The target is a DUF2267 domain-containing protein from Streptomyces.

Target sequence: MIRTPEPWPHLVARVKRTGQYLTTAEAEKITRTTLTTLAPLLPTPERTALTRTLPPEAATLLAAPPQPPYGAAEFVTKVAARLDNTTPDTARWHVTSVLTALAHYAGPTVTNRIVAQLPQGYALLFGRAELMRKP

Starting minibinder: SKTAEEALAALAILIRAVPRRAREVLIEMMKETSSDEYKAELQLQFKFLLEEFRDSPIELSEKEVEKQIKKTKRNLRKLIKELEKLAAALAAQ

Here is the predicted structure of the unmutated complex.
């Protein structure tokens, strides 16, 4: 028991700012869609570690039966399909907005554990840039 | 690289003036590469610039914004071509 998780409005506000969304409702829809799509990819230990840092609303969205993992490009396409009139390039923006917010709250140790359990390509979606320096 | 520095500098000005339009420009430019890695890298650099300059907005007229959009697209296109050329060279080794 280290600390109280961030409230749900703070997570949504971070997603709104990082994604440059006009409304909180848009950011919330994008957050919920991305989390429900991510949920079955997380093995139980990594899911538990992640949800410890997140509000209960996020933990609820991340609760799902496990499924075999699939690649990052398919993840982006699945998120696109769950949003109206959304191209894969736009969905990648949404996914990155949410997953980097998760990485912010989870910290580098938990984020690295999650990425290690997933196929190549997810590291960039969680904010691990390789072509240019990170701030 | 000099090309990357110029592209990010142009993008930073656009972000400081019209961040939502800058986002749309970047997403539109993603159509110019098929590399999911380069798309993700460029979008992540955008988010870093957005955070870096969140308290440093600038005002540009609509004419200045349109000029900056054209400049930013030109520089991003050059960067995308440079990255793809590098990737092709590495794959040929």
């Amino acid at each position: 028991m280290i600390r109280t998780p961030e409230p749900w409005p703070h997570l949504v506000a971070r997603v709104k700012r990082t994604g440059q969304y006009l409304t909180t409702a848009e950011a919330e829809k994008i957050t919920r869609t991305t989390l429900t799509t991510l949920a079955p990819l997380l093995p139980t230990p990594e899911r538990t570690a992640l949800t410890r840092t997140l509000p209960p609303e996020a933990a609820t969205l991340l609760a799902a039966p496990p499924q075999p993992p699939y690649g990052a490009a398919e993840f982006v396409t699945k998120v696109a399909a769950r949003l109206d009139n959304t191209t894969p390039d736009t969905a990648r923006w949404h996914v990155t907005s949410v997953l980097t917010a998760l990485a912010h709250y989870a910290g580098p140790t938990v984020t690295n554990r999650i990425v290690a359990q997933l196929p190549q390509g997810y590291a960039l979606l969680f904010g691990r840039a390789e072509l240019m320096r990170k701030p | 690289s000099k090309t990357a520095e110029e592209a990010l500098a142009a993008l930073a000005i656009l972000i400081r003036a019209v961040p939502r339009r800058a986002r749309e420009v970047l997403i539109e430019m993603m159509k110019e590469t098929s590399s999911d890695e380069y798309k993700a890298e460029l979008q992540l650099q955008f988010k870093f610039l957005l955070e870096e300059f969140r308290d440093s907005p600038i005002e540009l007229s609509e004419k200045e914004v349109e000029k900056q959009i054209k400049k930013t697209k030109r520089n991003l296109r050059k960067l995308i071509k440079e990255l793809e050329k590098l990737a092709a060279a590495l794959a040929a080794q």

All structures and effects on binding described here were predicted by computer, not measured.

## Trial 1: positions 4 and 31

The variant with A4->Y and K31->S was predicted to bind tighter than the starting design. In the binder's first helix, A4 had no steady partner, whereas Y4 lay against target M132 and R133. Binder position 31 only grazed target D89 before and after. The ring's longer reach may explain the gain, though neither replacement was tested alone. Both were carried forward.

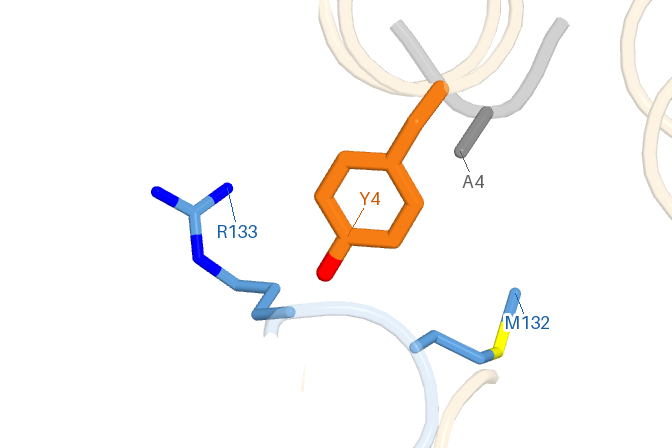
A4->Y beside target M132 and R133, with the old side chain gray, the new one orange and target residues blue. Dashes in these pictures mark polar contacts in a single prediction; the description keeps to bonds found in a majority of the models.

## Trial 2: positions 46 and 54

Once F46->V and R54->E were in the sequence, predicted affinity was far lower than for the best design so far. In a binder loop, E54 turned a like-charge pairing with target R17 into a salt bridge. Binder V46, in the third helix, still touched target W93, but losing an aromatic ring there may have outweighed the better charge match.

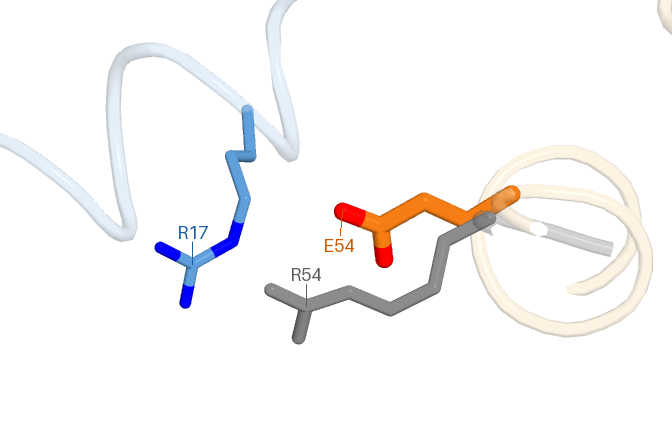
R54->E beside target R17.

## Trial 3: positions 23 and 50

With R23->K and L50->V, modelled binding was weaker than in the best design so far. From the binder's second helix, R23 had hydrogen-bonded to the backbone of target Q20 and touched Q20, Y21 and W93. Lysine bonded to target G19 instead and lost Y21. Binder position 50 traded target T18 and Q20 for R17. Either change could have loosened the fit along this target loop.

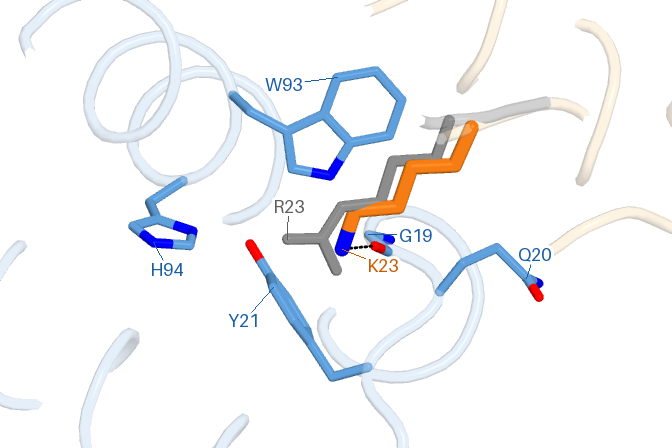
R23->K with target G19, Q20, Y21, W93 and H94.

## Trial 4: positions 36 and 51

D36->F and E51->Y, both in the third helix, were expected to lower affinity sharply. Binder D36 had formed a salt bridge with target R92, and binder E51 another with target R17. The phenylalanine nestled among target A72, A73, V76, R92, G121 and L125, while the tyrosine found no lasting partner. The added packing apparently could not repay the lost charge pairs.

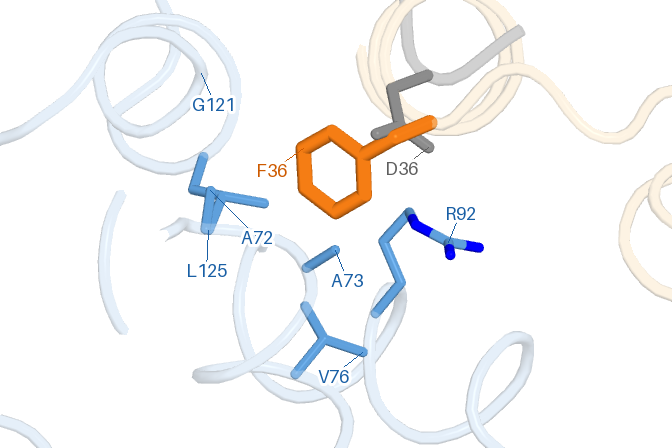
D36->F among target A72, A73, V76, R92, G121 and L125.

## Trial 5: positions 30 and 51

After M30->Q and E51->I, the modelled interface was much less stable. Binder M30, in the second helix, had rested against target D89 and R92, but the more polar glutamine only brushed D89. Isoleucine at binder position 51 gave up the salt bridge to target R17. Either loss could have contributed.

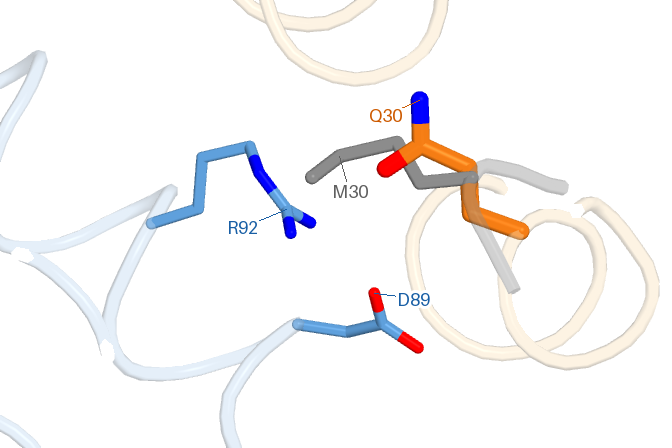
M30->Q beside target D89 and R92.

## Trial 6: positions 8 and 23

The variant with L8->V and R23->E was predicted to bind far more weakly than the best design so far. It could not be placed reliably on the target, so its contacts were unknown. Binder L8 had only skimmed target R133, making the charge reversal at position 23, next to target Q20 and W93, the likelier cause.

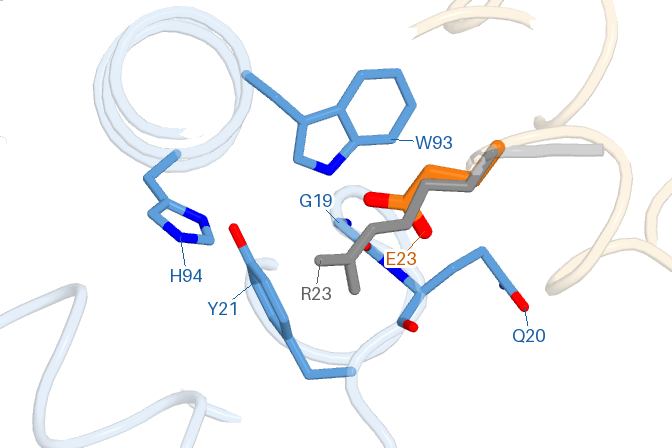
R23->E, laid onto the earlier design's pose, with target G19, Q20, Y21, W93 and H94.

## Trial 7: positions 38 and 40

With Y38->W and A40->I in the third helix, computed affinity was lower. Neither ring at binder position 38 held a steady contact. Binder A40 had touched target L124, and isoleucine reached R92 and L125 as well. Elsewhere, binder K47 lost its hydrogen bond to the backbone of target T18, so the added bulk may have shifted the helix.

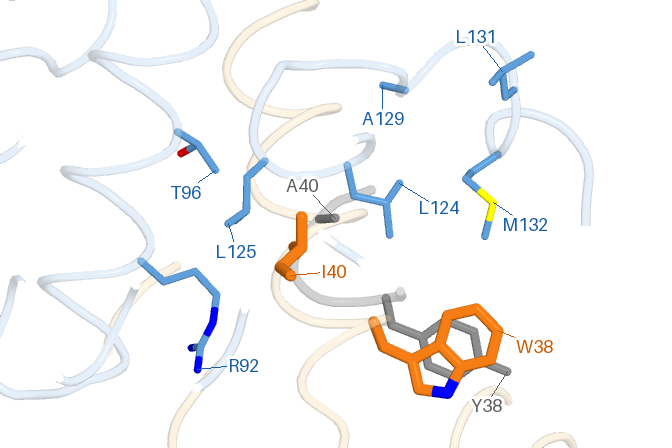
A40->I and Y38->W with target R92, T96, L124, L125, A129, L131 and M132.

## Trial 8: positions 4 and 19

In the variant with Y4->E and P19->Q, predicted binding was far weaker than in the best design so far, and no trustworthy bound arrangement emerged. Binder Y4 had leaned on target M132 and R133, and binder P19 on target Q20. Flexible polar side chains may have been poor substitutes for these rings, but their effects could not be separated.

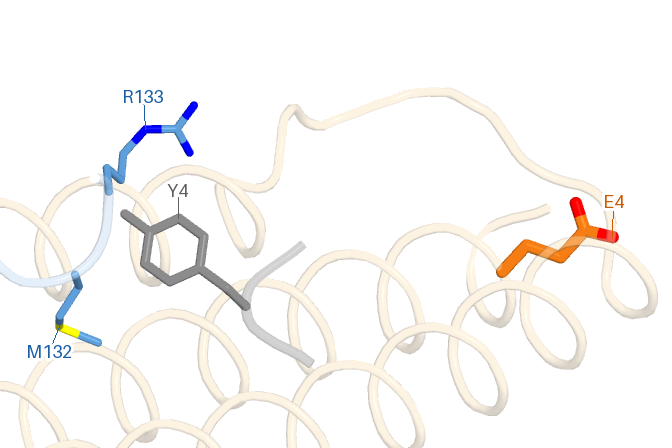
Y4->E, laid onto the earlier design's pose, beside target M132 and R133.

## Trial 9: positions 23 and 39

R23->V and K39->Y were expected to reduce affinity greatly. Valine still touched target Q20 and W93, but its side chain could not donate a hydrogen bond to the Q20 backbone. In the third helix, binder K39 had formed a salt bridge with target D89, whereas tyrosine made no steady contact. Losing these polar links plausibly explained the drop.

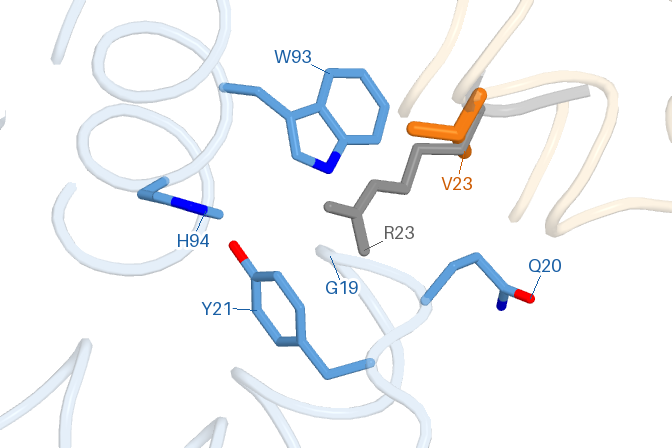
R23->V with target G19, Q20, Y21, W93 and H94.

## Trial 10: positions 4 and 23

The interface after Y4->F and R23->Y was predicted to be far less stable. Binder F4 stayed against target M132 and exchanged R133 for L131. Binder Y23 kept target W93 but let go of Q20 and Y21, again suggesting that arginine's hold on that loop mattered.

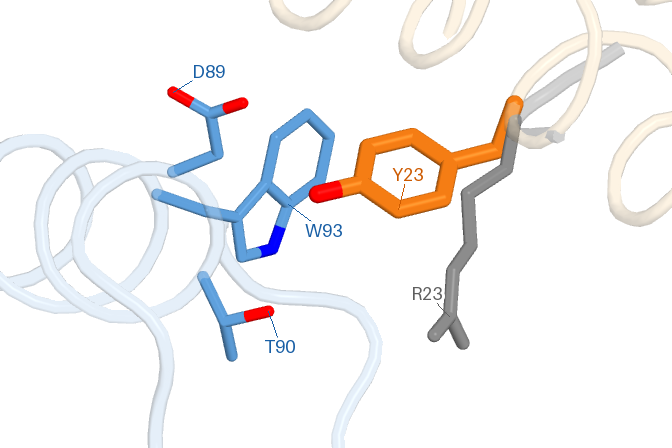
R23->Y, with the old binder laid onto the new pose, near target D89, T90 and W93.

## Trial 11: position 30

The M30->K variant was computed to bind much more weakly than the best design so far, and its position on the target was uncertain. Here a single replacement was responsible. Methionine had lain against target D89 and R92, and a positive charge so near that arginine may have been less welcome than a nonpolar chain.

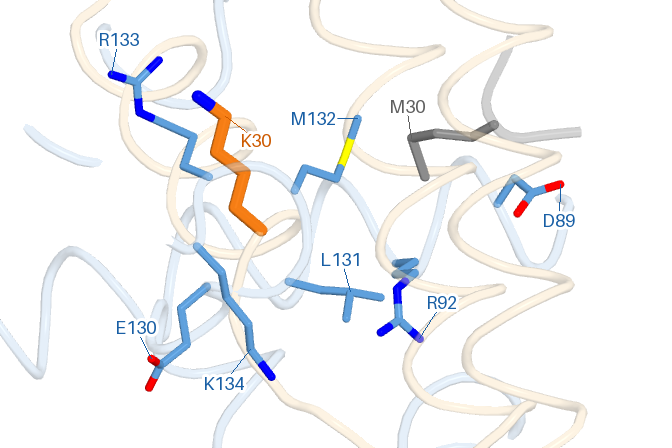
M30->K, laid onto the earlier design's pose, with target D89, R92 and E130 through K134.

## Trial 12: position 48

Once F48->Q was in the third helix, predicted affinity was higher. Neither side chain steadily touched the target. Nearby, binder Q43 moved its hydrogen bond from the backbone of target W93 to that of R92, but the contacts offered no clear reason for the gain. The replacement was carried forward with Y4 and S31.

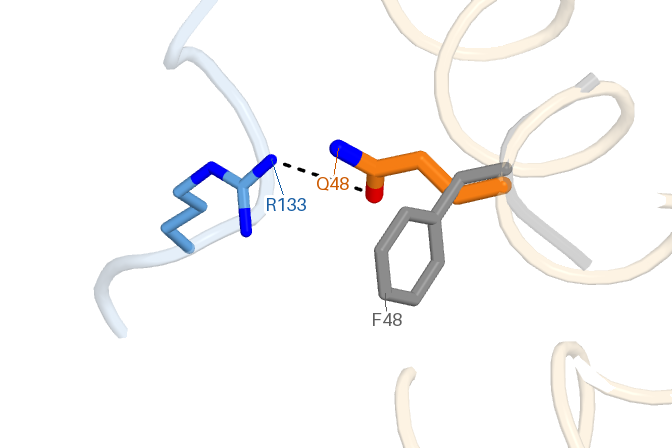
F48->Q with target R133.

## Trial 13: position 47

In the K47->Q variant, modelled binding was about as strong as in the best design so far. Binder K47 had touched target T18, T96 and S97, hydrogen-bonding to S97. Glutamine kept T18 and bonded to target T100 instead, so this hydroxyl-rich patch seemed to accept either polar side chain. Lysine was retained.

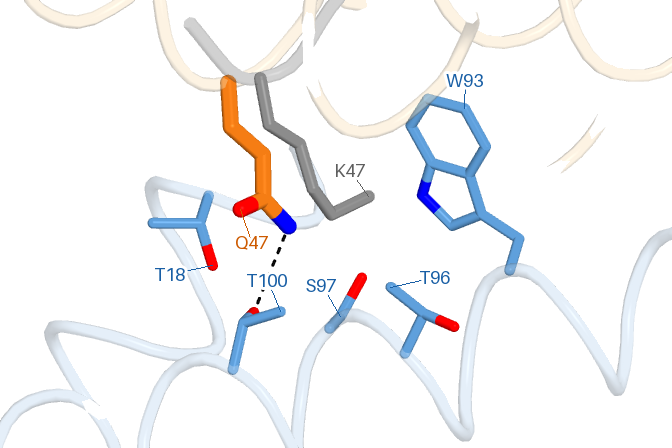
K47->Q with target T18, W93, T96, S97 and T100.

## Trial 14: positions 23 and 47

R23->I and K47->W were expected to cut affinity steeply. Isoleucine remained against target Q20 and W93 but lacked arginine's hydrogen bonds to the backbone of target G19 and Q20. Tryptophan met target T18 and T100 with no hydrogen bond to replace lysine's. Packing alone appeared insufficient at one or both sites.

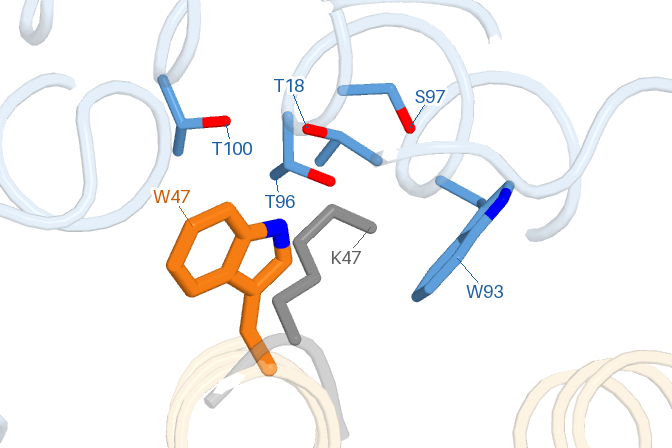
K47->W with target T18, W93, T96, S97 and T100.

## Trial 15: positions 4 and 44

After Y4->A and L44->Y, the modelled interface was about as stable as before. Binder A4 scarcely reached target M132, while Y44, in the third helix, kept leucine's contact with target A129 and added R133. A gain may have offset a loss, or both replacements may have mattered little. Neither was kept.

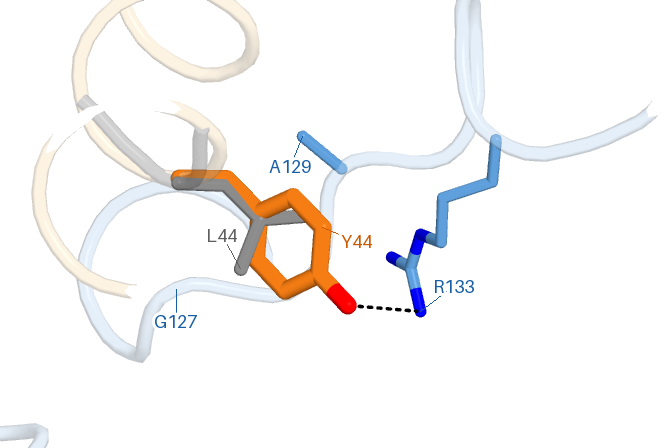
L44->Y with target G127, A129 and R133.

## Trial 16: positions 26 and 38

The variant with L26->T and Y38->V was predicted to bind tighter than the best design so far. In the second helix, threonine lay against target W93 as leucine had, while binder position 38 went from grazing target M132 to grazing L131. Binder M30 and Q43 gained contacts with target W93, and binder E37 with target L131. The smaller side chains may have let their neighbours settle closer, though neither could be credited alone. Both were carried forward.

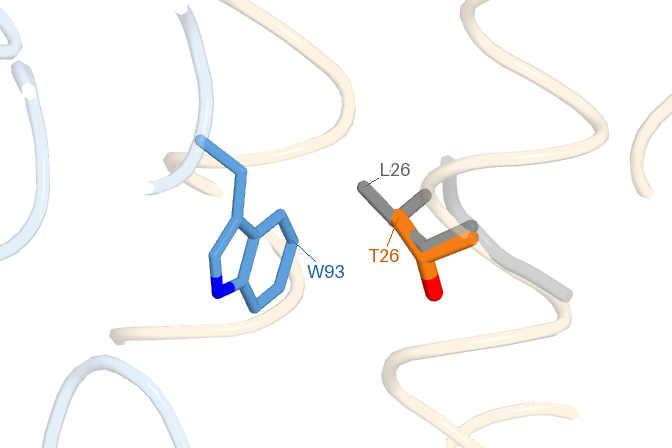
L26->T beside target W93.

## Trial 17: position 54

With R54->Y in the sequence, predicted affinity was essentially unchanged. Tyrosine preserved the binder loop's contact with target R17 and removed the like-charge pairing, suggesting that this repulsion had cost little. Arginine was retained.

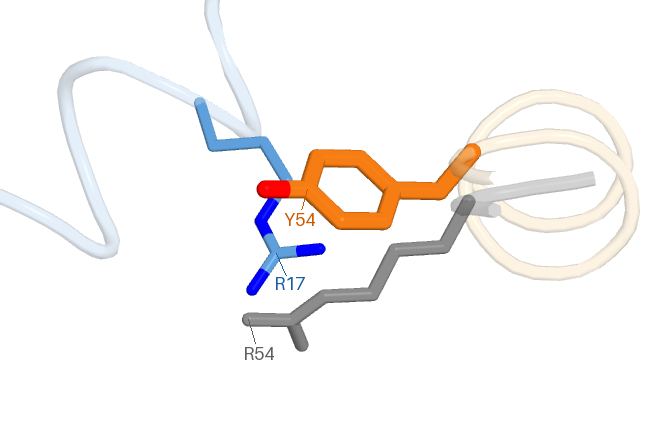
R54->Y beside target R17.

## The final design

The best design overall came from trial 16 and carried A4->Y, L26->T, K31->S, Y38->V and F48->Q. It was predicted to bind far better than the start, with a confidently modelled interface.

Final sequence: SKTYEEALAALAILIRAVPRRAREVTIEMMSETSSDEVKAELQLQFKQLLEEFRDSPIELSEKEVEKQIKKTKRNLRKLIKELEKLAAALAAQ

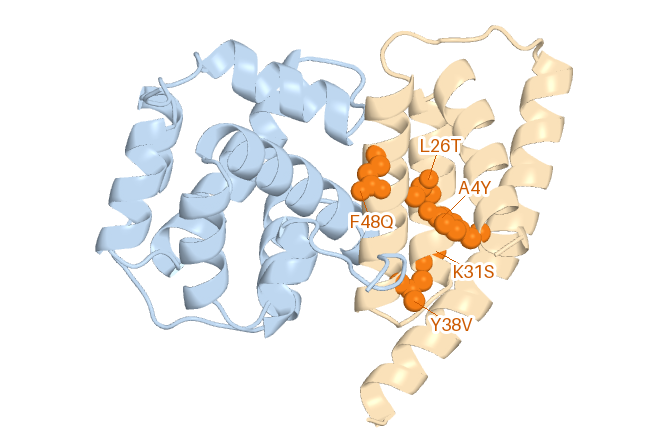
The whole final complex, with the target pale blue, the binder pale orange and side chains that differ from the start as orange spheres.

## What this target wants from a binder

The predictions favored a binder whose second and third helices surrounded target W93, using R23, T26, I27, M30, Q43 and F46. Arginine appeared best suited to position 23, where it also hydrogen-bonded to the backbone of target Q20. Every variant lacking it fared worse, even with lysine, although each carried a second replacement. Beside target D89 and R92, the favored arrangement was an acid at binder position 36, a base at 39 and nonpolar methionine at 30.

The target loop from A129 to M132 was held by binder E41, through hydrogen bonds to its backbone, and by packing from binder Y4, L44 and L83. Binder position 47 accepted lysine or glutamine, and 54 arginine or tyrosine. Glutamine was preferred to phenylalanine at 48, as were smaller side chains at 26 and 38 taken together.

The clearest thing to avoid was lysine at binder position 30. With less certainty, the paired replacements also argued against shrinking F46, enlarging A40, placing an acid at position 4 or making E51 hydrophobic, although its salt bridge was absent from the final model. In general, the predictions favored keeping well-placed salt bridges and hydrogen bonds over trading them for bulk.